Q: On the bacterial nucleoside diphosphate kinase regulator, one methionine stands out: a flexible, greasy side chain on a helix, within reach of a nanobody. These are the sequences to start from.
Target: MEAKNVYITKHDLERLKKLMNDHSWEIHGKDFSIHELTDEMNRALVVSPKEIPENVITMNSRVLLREVESGRETIFWLVFPDKVSAVKNPASILSPLGTAMIGHKTGDIFTWESPEGAKQMEVLDILYQPERVGNFGL
Starting nanobody: QVQLQESGGGLVQAGGSLRLSCAASGSLSGLALIGWYRQAPGKQRELVAVILGRLIFYADSVKGRFTISRDNAKNTVYLQMDSLRPEDTAVYYCNALRYDDISRSYWGQGTQVTVSS

Here is the predicted structure of the unmutated complex.
Amino acid sequence: MEAKNVYITKHDLERLKKLMNDHSWEIHGKDFSIHELTDEMNRALVVSPKEIPENVITMNSRVLLREVESGRETIFWLVFPDKVSAVKNPASILSPLGTAMIGHKTGDIFTWESPEGAKQMEVLDILYQPERVGNFGL
Amino acid sequence: QVQLQESGGGLVQAGGSLRLSCAASGSLSGLALIGWYRQAPGKQRELVAVILGRLIFYADSVKGRFTISRDNAKNTVYLQMDSLRPEDTAVYYCNALRYDDISRSYWGQGTQVTVSS
């Protein structure tokens, strides 16, 4: 219910917009033109990759999550769809879990809609963030 | 095995409002209900609005007038269209895709929206 600001890099935001446009072009081909998309800025703090805090989940981050109710801990890799088959324990950005993860910080608790119902997840640690190691082009 | 059913289209005067619905049924596991597209006569199909959880994108031409939302319990995505203009006249389609394989996507049959001046 209560909205919280989440961080997203300008680079990741533009790649998400491109993904949506490319999906449409892939299906429609020559009958589709790419249009500029406007995001809903009231819910996101858009920053440069060099300005993103090191404790924020970005695209291509490896993240340790704990399911609050069960205590189960799992490392997920937040990826674009084309990398789902290339990594262990992927969360596609288009999946319910992936879309819920992006932009949260270490220590945050968020809810996502699993097939078994709503679950609460805690962000325990970000084991890898591309921006933290200077990889701004992922 | 996946069916998308659009509804809510119709004839409305300029300045009026309509609410479109897209209900998904069938084999919904692994499916992301993406959003809305439209195609006017003689025009290419264009993206109107996308909802990915907390991330919402609009085409510039509809920002501020259209609002996309989702009811997860009903597997339904809505498009509230306010301040309608004749230029919004089109067939509106909803779209879903498999989020692990975006080449597999689904479309409804479309619902006609006609905005008279």
Where is that methionine, and what surrounds it?

A: It is the target's M20. Binder V50 and L52, both in CDR2, pack on it. Nearby, the target offers a greasy patch (I8, L16, M41, I102), a histidine (H23) and acidic residues such as E40. Residues are numbered sequentially along each chain. Structures and outcomes here are all computed, and no experiment has checked them.

Q: Take L55F, in CDR2. What does it do to the starting design?

A: Predicted binding is stronger, so L55F is carried forward. L55 only grazes the target's L16 and I102, while F55 packs against I8, L16, M41 and I102. The likely reason is size: a large aromatic ring covers more of this greasy patch.

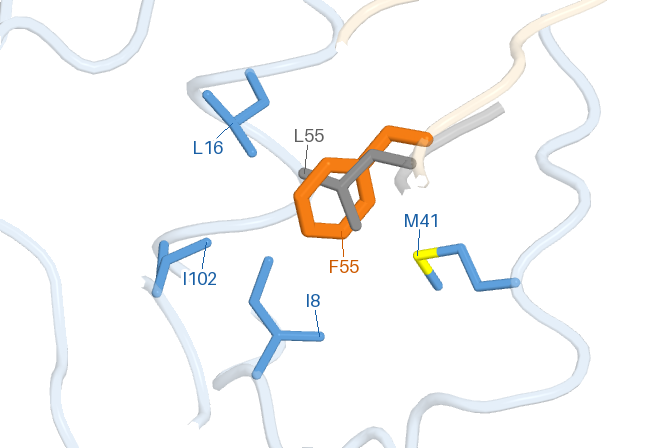
L55F, with the old side chain in gray, the new one in orange and the target's I8, L16, M41 and I102 in blue. Each close-up shows one of several predicted models, with close polar atoms joined by dashes; the text follows the consensus of the predictions, so the two can differ.

Q: On top of that, what about R54K in CDR2 together with I102V in CDR3?

A: This double mutant is predicted to bind more tightly and becomes the running best. The side chain of R54 hydrogen-bonds to the target's H104 and to the backbone of T99, A100 and I102. K54 keeps the backbone bonds and the packing on V6, but loses H104. V102 gives up L19 and gains H23, still touching W25 and P81. These contacts don't clearly explain the gain, and the two mutations aren't separated.

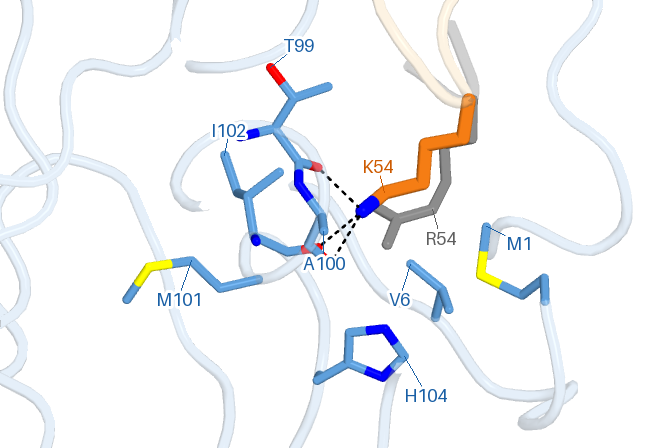
R54K beside the target's M1, V6, T99, A100, M101, I102 and H104.

Q: Now a mutant with A32G in CDR1, K54R in CDR2, and L97A and S103G in CDR3?

A: Predicted binding is much weaker, and the running best stays. R54 keeps its bonds to the target's backbone but loses V6. L97 packs on the target's H23 and L94; A97 keeps only H23. Positions 32 and 103 have little contact before or after. The pose also shifts, costing F55 its contact with I8. Lost greasy surface at 97 may contribute, but four mutations came together.

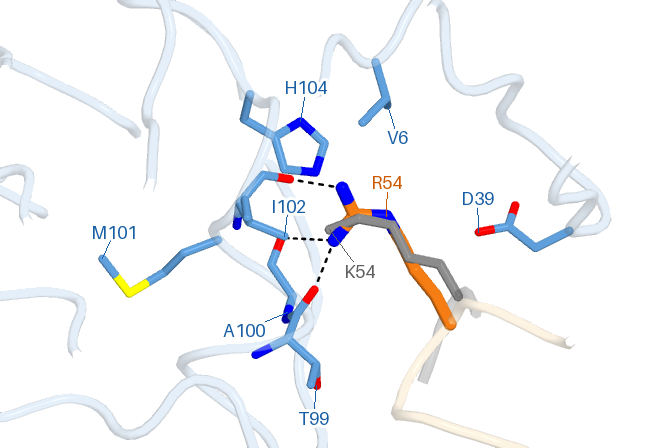
K54R beside the target's V6, D39, T99, A100, M101, I102 and H104.

Q: What if F55I and A59S in CDR2 are combined with L97F and R98N in CDR3?

A: The mutant is predicted to bind much more weakly than the running best, which stands. F55 packs on I8, L16, M41, T99 and I102 of the target; I55 merely grazes I8, L13, L16 and M41. F97 swaps H23 for M20 while holding L94. S59 makes only light contact, as A59 did, and N98 loses R98's faint touch on L94. The pose moves too. Isoleucine is probably too small to replace the ring at 55, though the other mutations may share the blame.

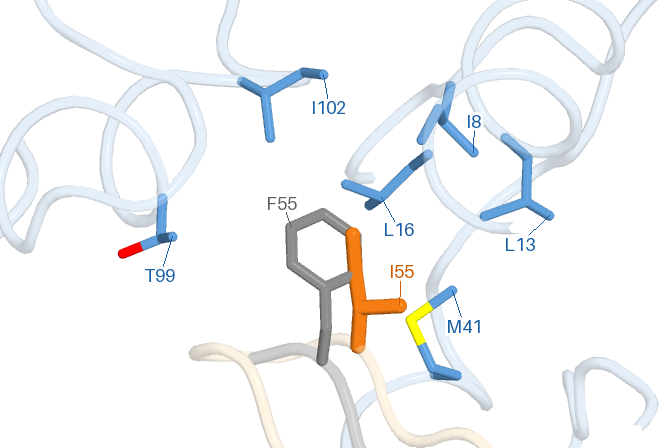
F55I beside the target's I8, L13, L16, M41, T99 and I102.

Q: And S29F in CDR1 with L97T in CDR3?

A: Much weaker predicted binding; the running best is unchanged. S29 has no steady contact, whereas F29 packs on the target's S114 and P115. T97 just brushes H23 and loses L94, plausibly because threonine is smaller and less greasy than leucine. The pose shifts, and I34 and L47 both come away from M20. The new contacts at 29 evidently don't make up for the rest.

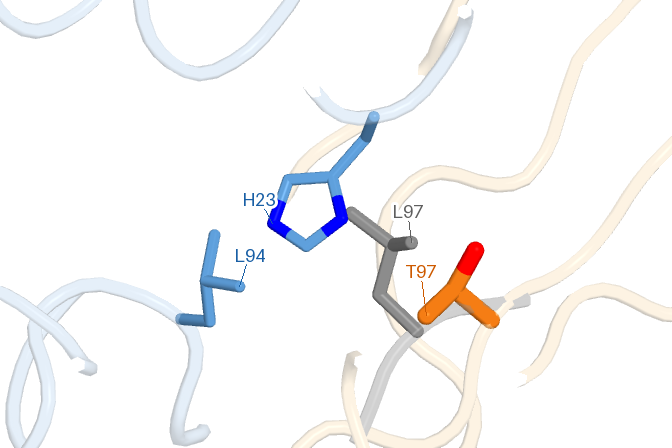
L97T beside the target's H23 and L94.

Q: How does K54R plus F55L, both in CDR2, fare with L97A and R104G in CDR3?

A: Far worse: predicted binding drops sharply and the running best holds. The model settles on no reliable pose, so there are no new contacts to read. Before the change, K54 reaches the target's backbone at T99, A100 and I102, F55 fills the greasy patch, and L97 packs on H23 and L94; R104 has no steady contact. Trimming greasy bulk at both 55 and 97 is a plausible cause, but an unproven one.

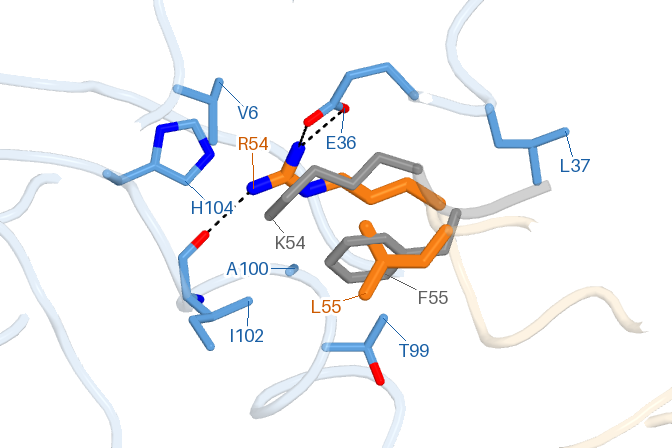
K54R and F55L beside the target's V6, E36, L37, T99, A100, I102 and H104.

Q: Try two CDR1 mutations together, S29F and L33P.

A: The mutant is predicted to bind more weakly, so neither mutation is kept. Both residues gain contacts: F29 on the target's P96, S114 and P115, P33 on M20 and L94. Elsewhere, I34 leaves M20, F57 leaves L16 and L97 leaves L94. Those losses may outweigh the gains.

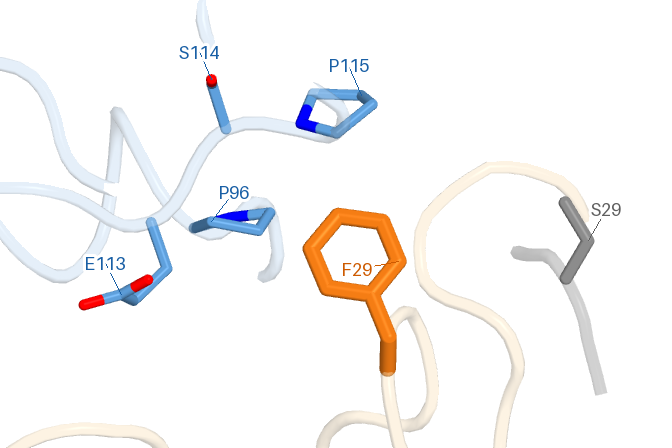
S29F beside the target's P96, E113, S114 and P115, with the old binder laid onto the new pose.

Q: And L33P alone?

A: Predicted binding is much weaker, and the running best remains. P33 again packs on the target's M20 and L94, where L33 had no steady contact. But I34 loses M20, Y37 loses its hydrogen bond to M20's backbone, and D60 loses its bond to T38. Proline restricts the backbone, which may disturb its neighbors. The fall is larger than with S29F alongside, hinting that F29 offsets some of the cost.

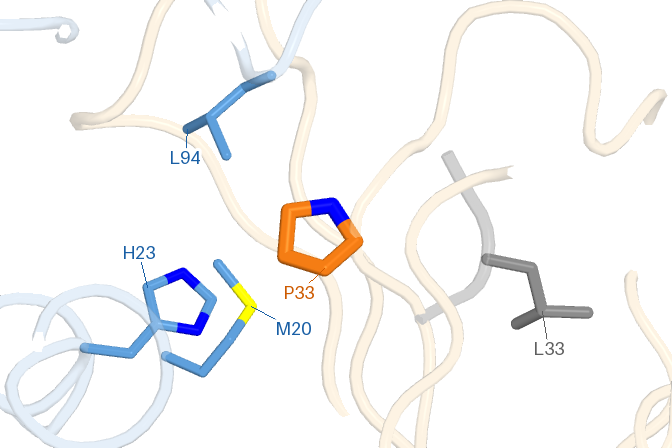
L33P beside the target's M20, H23 and L94, with the old binder laid onto the new pose.

Q: What about I34M in CDR1 with N95S, Y99A and S105N in CDR3?

A: It is predicted to bind far more weakly, and the running best stays. M34 loses the target's M20, and S95 loses N95's hydrogen bond to H23. Y99 packs on L94, S95 and P96, and its backbone bonds to S92; A99 keeps only L94 and S95. N105 gains a bond to H23's backbone. Losing the aromatic ring at 99 probably hurts, though the pose shifts and no single mutation can be blamed.

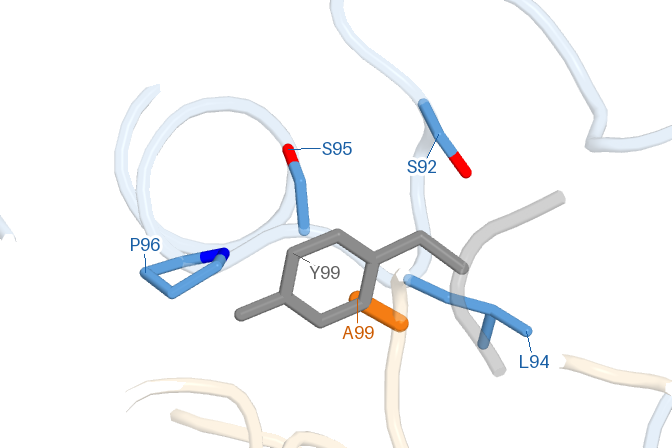
Y99A beside the target's S92, L94, S95 and P96.

Q: Suppose K54R and F55L in CDR2 come with L97I and R104G in CDR3?

A: Again predicted binding is much weaker, and nothing is carried forward. R54 does rather well on contacts: it bonds to the target's H104 and to the backbone of A100 and I102, losing only T99. I97 retains H23 and L94, and position 104 has no steady contact either way. L55, however, only skims V6, L16, M41 and I102. That fits a need for aromatic bulk at 55, without proving it.

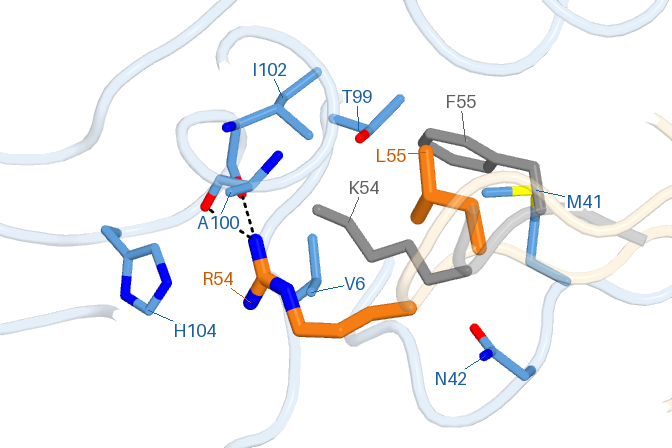
K54R and F55L beside the target's V6, M41, N42, T99, A100, I102 and H104.

Q: Next, I56H and Y58F in CDR2, with N95S and L97I in CDR3?

A: Predicted binding is weaker, so the running best stands. I56 pairs backbone to backbone with the target's E40; H56 loses that and makes only light contacts. F58 moves its backbone pairing from T38 to S33 and packs on H35 instead of E40. S95 loses H23, and I97 barely meets W25 and L94. With the pose shifted, lost polar contacts are a reasonable but unseparated explanation.

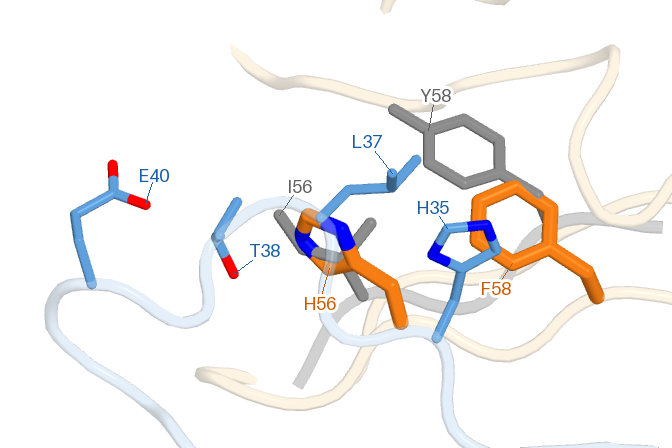
Y58F and I56H beside the target's H35, L37, T38 and E40.

Q: And K54R in CDR2 paired with Y99H in CDR3?

A: This mutant is predicted to bind much more weakly; K54 and Y99 stay. R54 forms a salt bridge with the target's E36 and packs on V6 and H104, but no longer bonds to the backbone of T99 and A100. H99 bonds to L94's backbone and packs on S95, P96 and T99, while the backbone bond to S92 disappears. The pose shifts, and histidine's smaller ring may serve this surface less well. A new salt bridge clearly doesn't guarantee a gain.

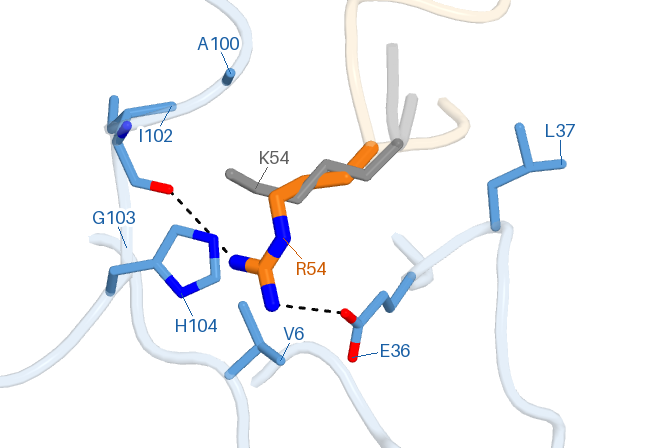
K54R beside the target's V6, E36, L37, A100, I102, G103 and H104.

Q: What does S29F do by itself?

A: Predicted binding is weaker, and S29 is retained. F29 packs on the target's S114 and P115, where serine had no steady contact. Yet the pose shifts: L33 gains M20 and L94, while I34 and L47 lose M20 and Y37 loses its bond to M20's backbone. The benefit of a greasy ring here may be spent on that rearrangement.

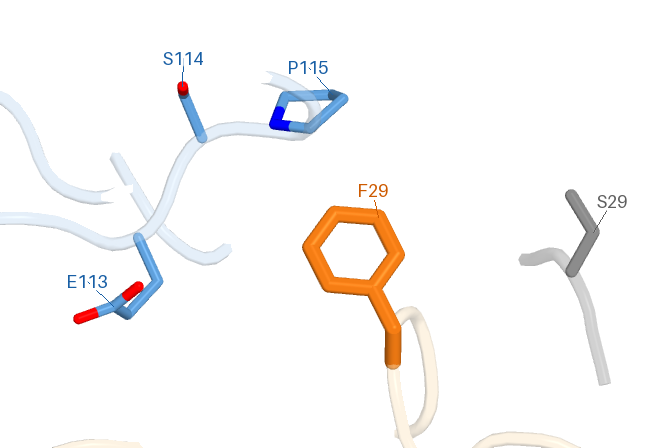
S29F beside the target's E113, S114 and P115, with the old binder laid onto the new pose.

Q: Consider Y99F and V102F, both in CDR3.

A: Predicted binding is much weaker, and the running best is kept. No reliable pose emerges, so the new contacts are unknown. Y99 had packed on the target's L94, S95 and P96, and V102 on H23, W25 and P81. Phenylalanine is far bulkier than valine and may not fit at 102, but Y99F could matter as well.

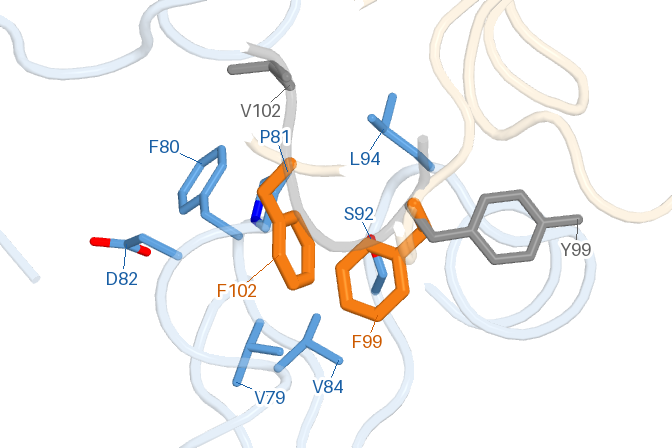
Y99F and V102F beside the target's V79, F80, P81, D82, V84, S92 and L94, with the mutant laid onto the earlier design's pose.

Q: What of G53R, F55A and Y58F in CDR2 with Y99W in CDR3?

A: This mutant is predicted to bind much more weakly, and the running best stays. Here too the model finds no dependable pose. G53 only skims the target's T99, Y58 pairs with T38 and packs on E40, and Y99 covers L94, S95 and P96. F55A removes the ring from the greasy patch, a likely loss, but the other three mutations can't be cleared.

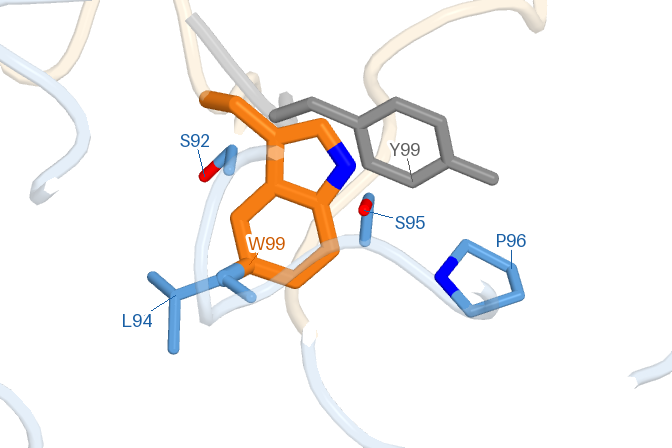
Y99W beside the target's S92, L94, S95 and P96.

Q: And S29F and L33P in CDR1, I56K in CDR2 and L97T in CDR3, all together?

A: Predicted binding is stronger, and all four are carried forward. F29 packs on the target's P96, S114 and P115, and P33 on M20 and H23. T97 gives up L94 but hydrogen-bonds to H23. K56 loses I56's backbone pairing yet packs on E40, where opposite charges may attract. Y37 trades its bond to M20's backbone for one to S24 and adds I27 and F32. S29F with L33P, and S29F with L97T, had each lowered predicted affinity, so the gain depends on I56K, on the combination, or on both.

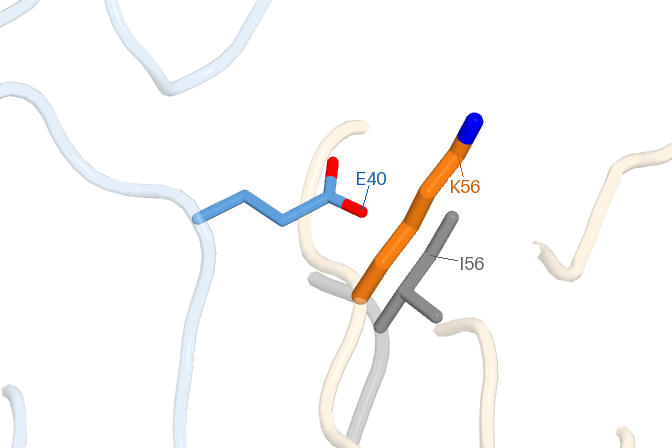
I56K beside the target's E40.

Q: So which design is best overall?

A: The one just described, carrying S29F, L33P, R54K, L55F, I56K, L97T and I102V. It is predicted to bind much more tightly than the starting design.
Best design: QVQLQESGGGLVQAGGSLRLSCAASGSLFGLAPIGWYRQAPGKQRELVAVILGKFKFYADSVKGRFTISRDNAKNTVYLQMDSLRPEDTAVYYCNATRYDDVSRSYWGQGTQVTVSS

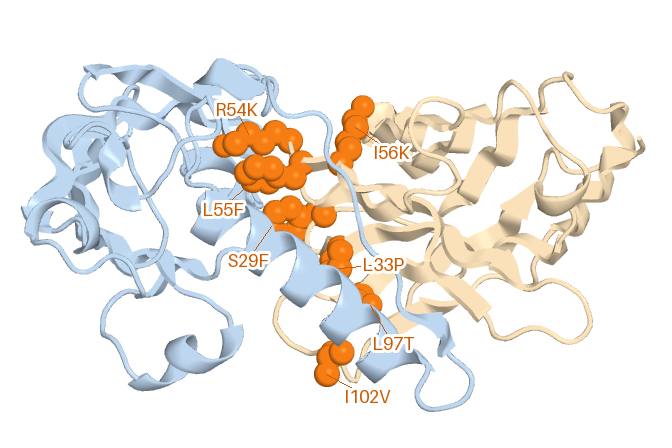
The whole final complex, with the target in pale blue, the binder in pale orange and the side chains that differ from the start as orange spheres.

Q: What, then, does this target want from a binder?

A: The predictions favor a large aromatic at 55, filling the patch formed by the target's I8, L16, M41, T99 and I102. L55F is the clearest lesson, since it was tested alone; isoleucine, leucine and alanine there all came with a drop in predicted affinity, though in company. At 54 they favor a long, positively charged side chain that reaches the backbone of T99, A100 and I102. Lysine looks preferable to arginine, but the two were never compared in isolation.

Tyrosine at 99 is worth keeping against L94, S95 and P96: alanine, histidine, phenylalanine and tryptophan all appeared in mutants with poorer predictions, always with other changes. Greasy V50 and L52 suit M20, and a lysine at 56 is a sensible partner for E40.

Positions 29, 33 and 97 depend on context. F29 and P33 each lower predicted affinity alone, and T97 does so alongside F29, yet all three belong to the best design. What to avoid is shrinking the ring at 55, disturbing 99, or judging a mutation by its new contacts alone: several mutants gained contacts and still lost predicted affinity as the pose shifted.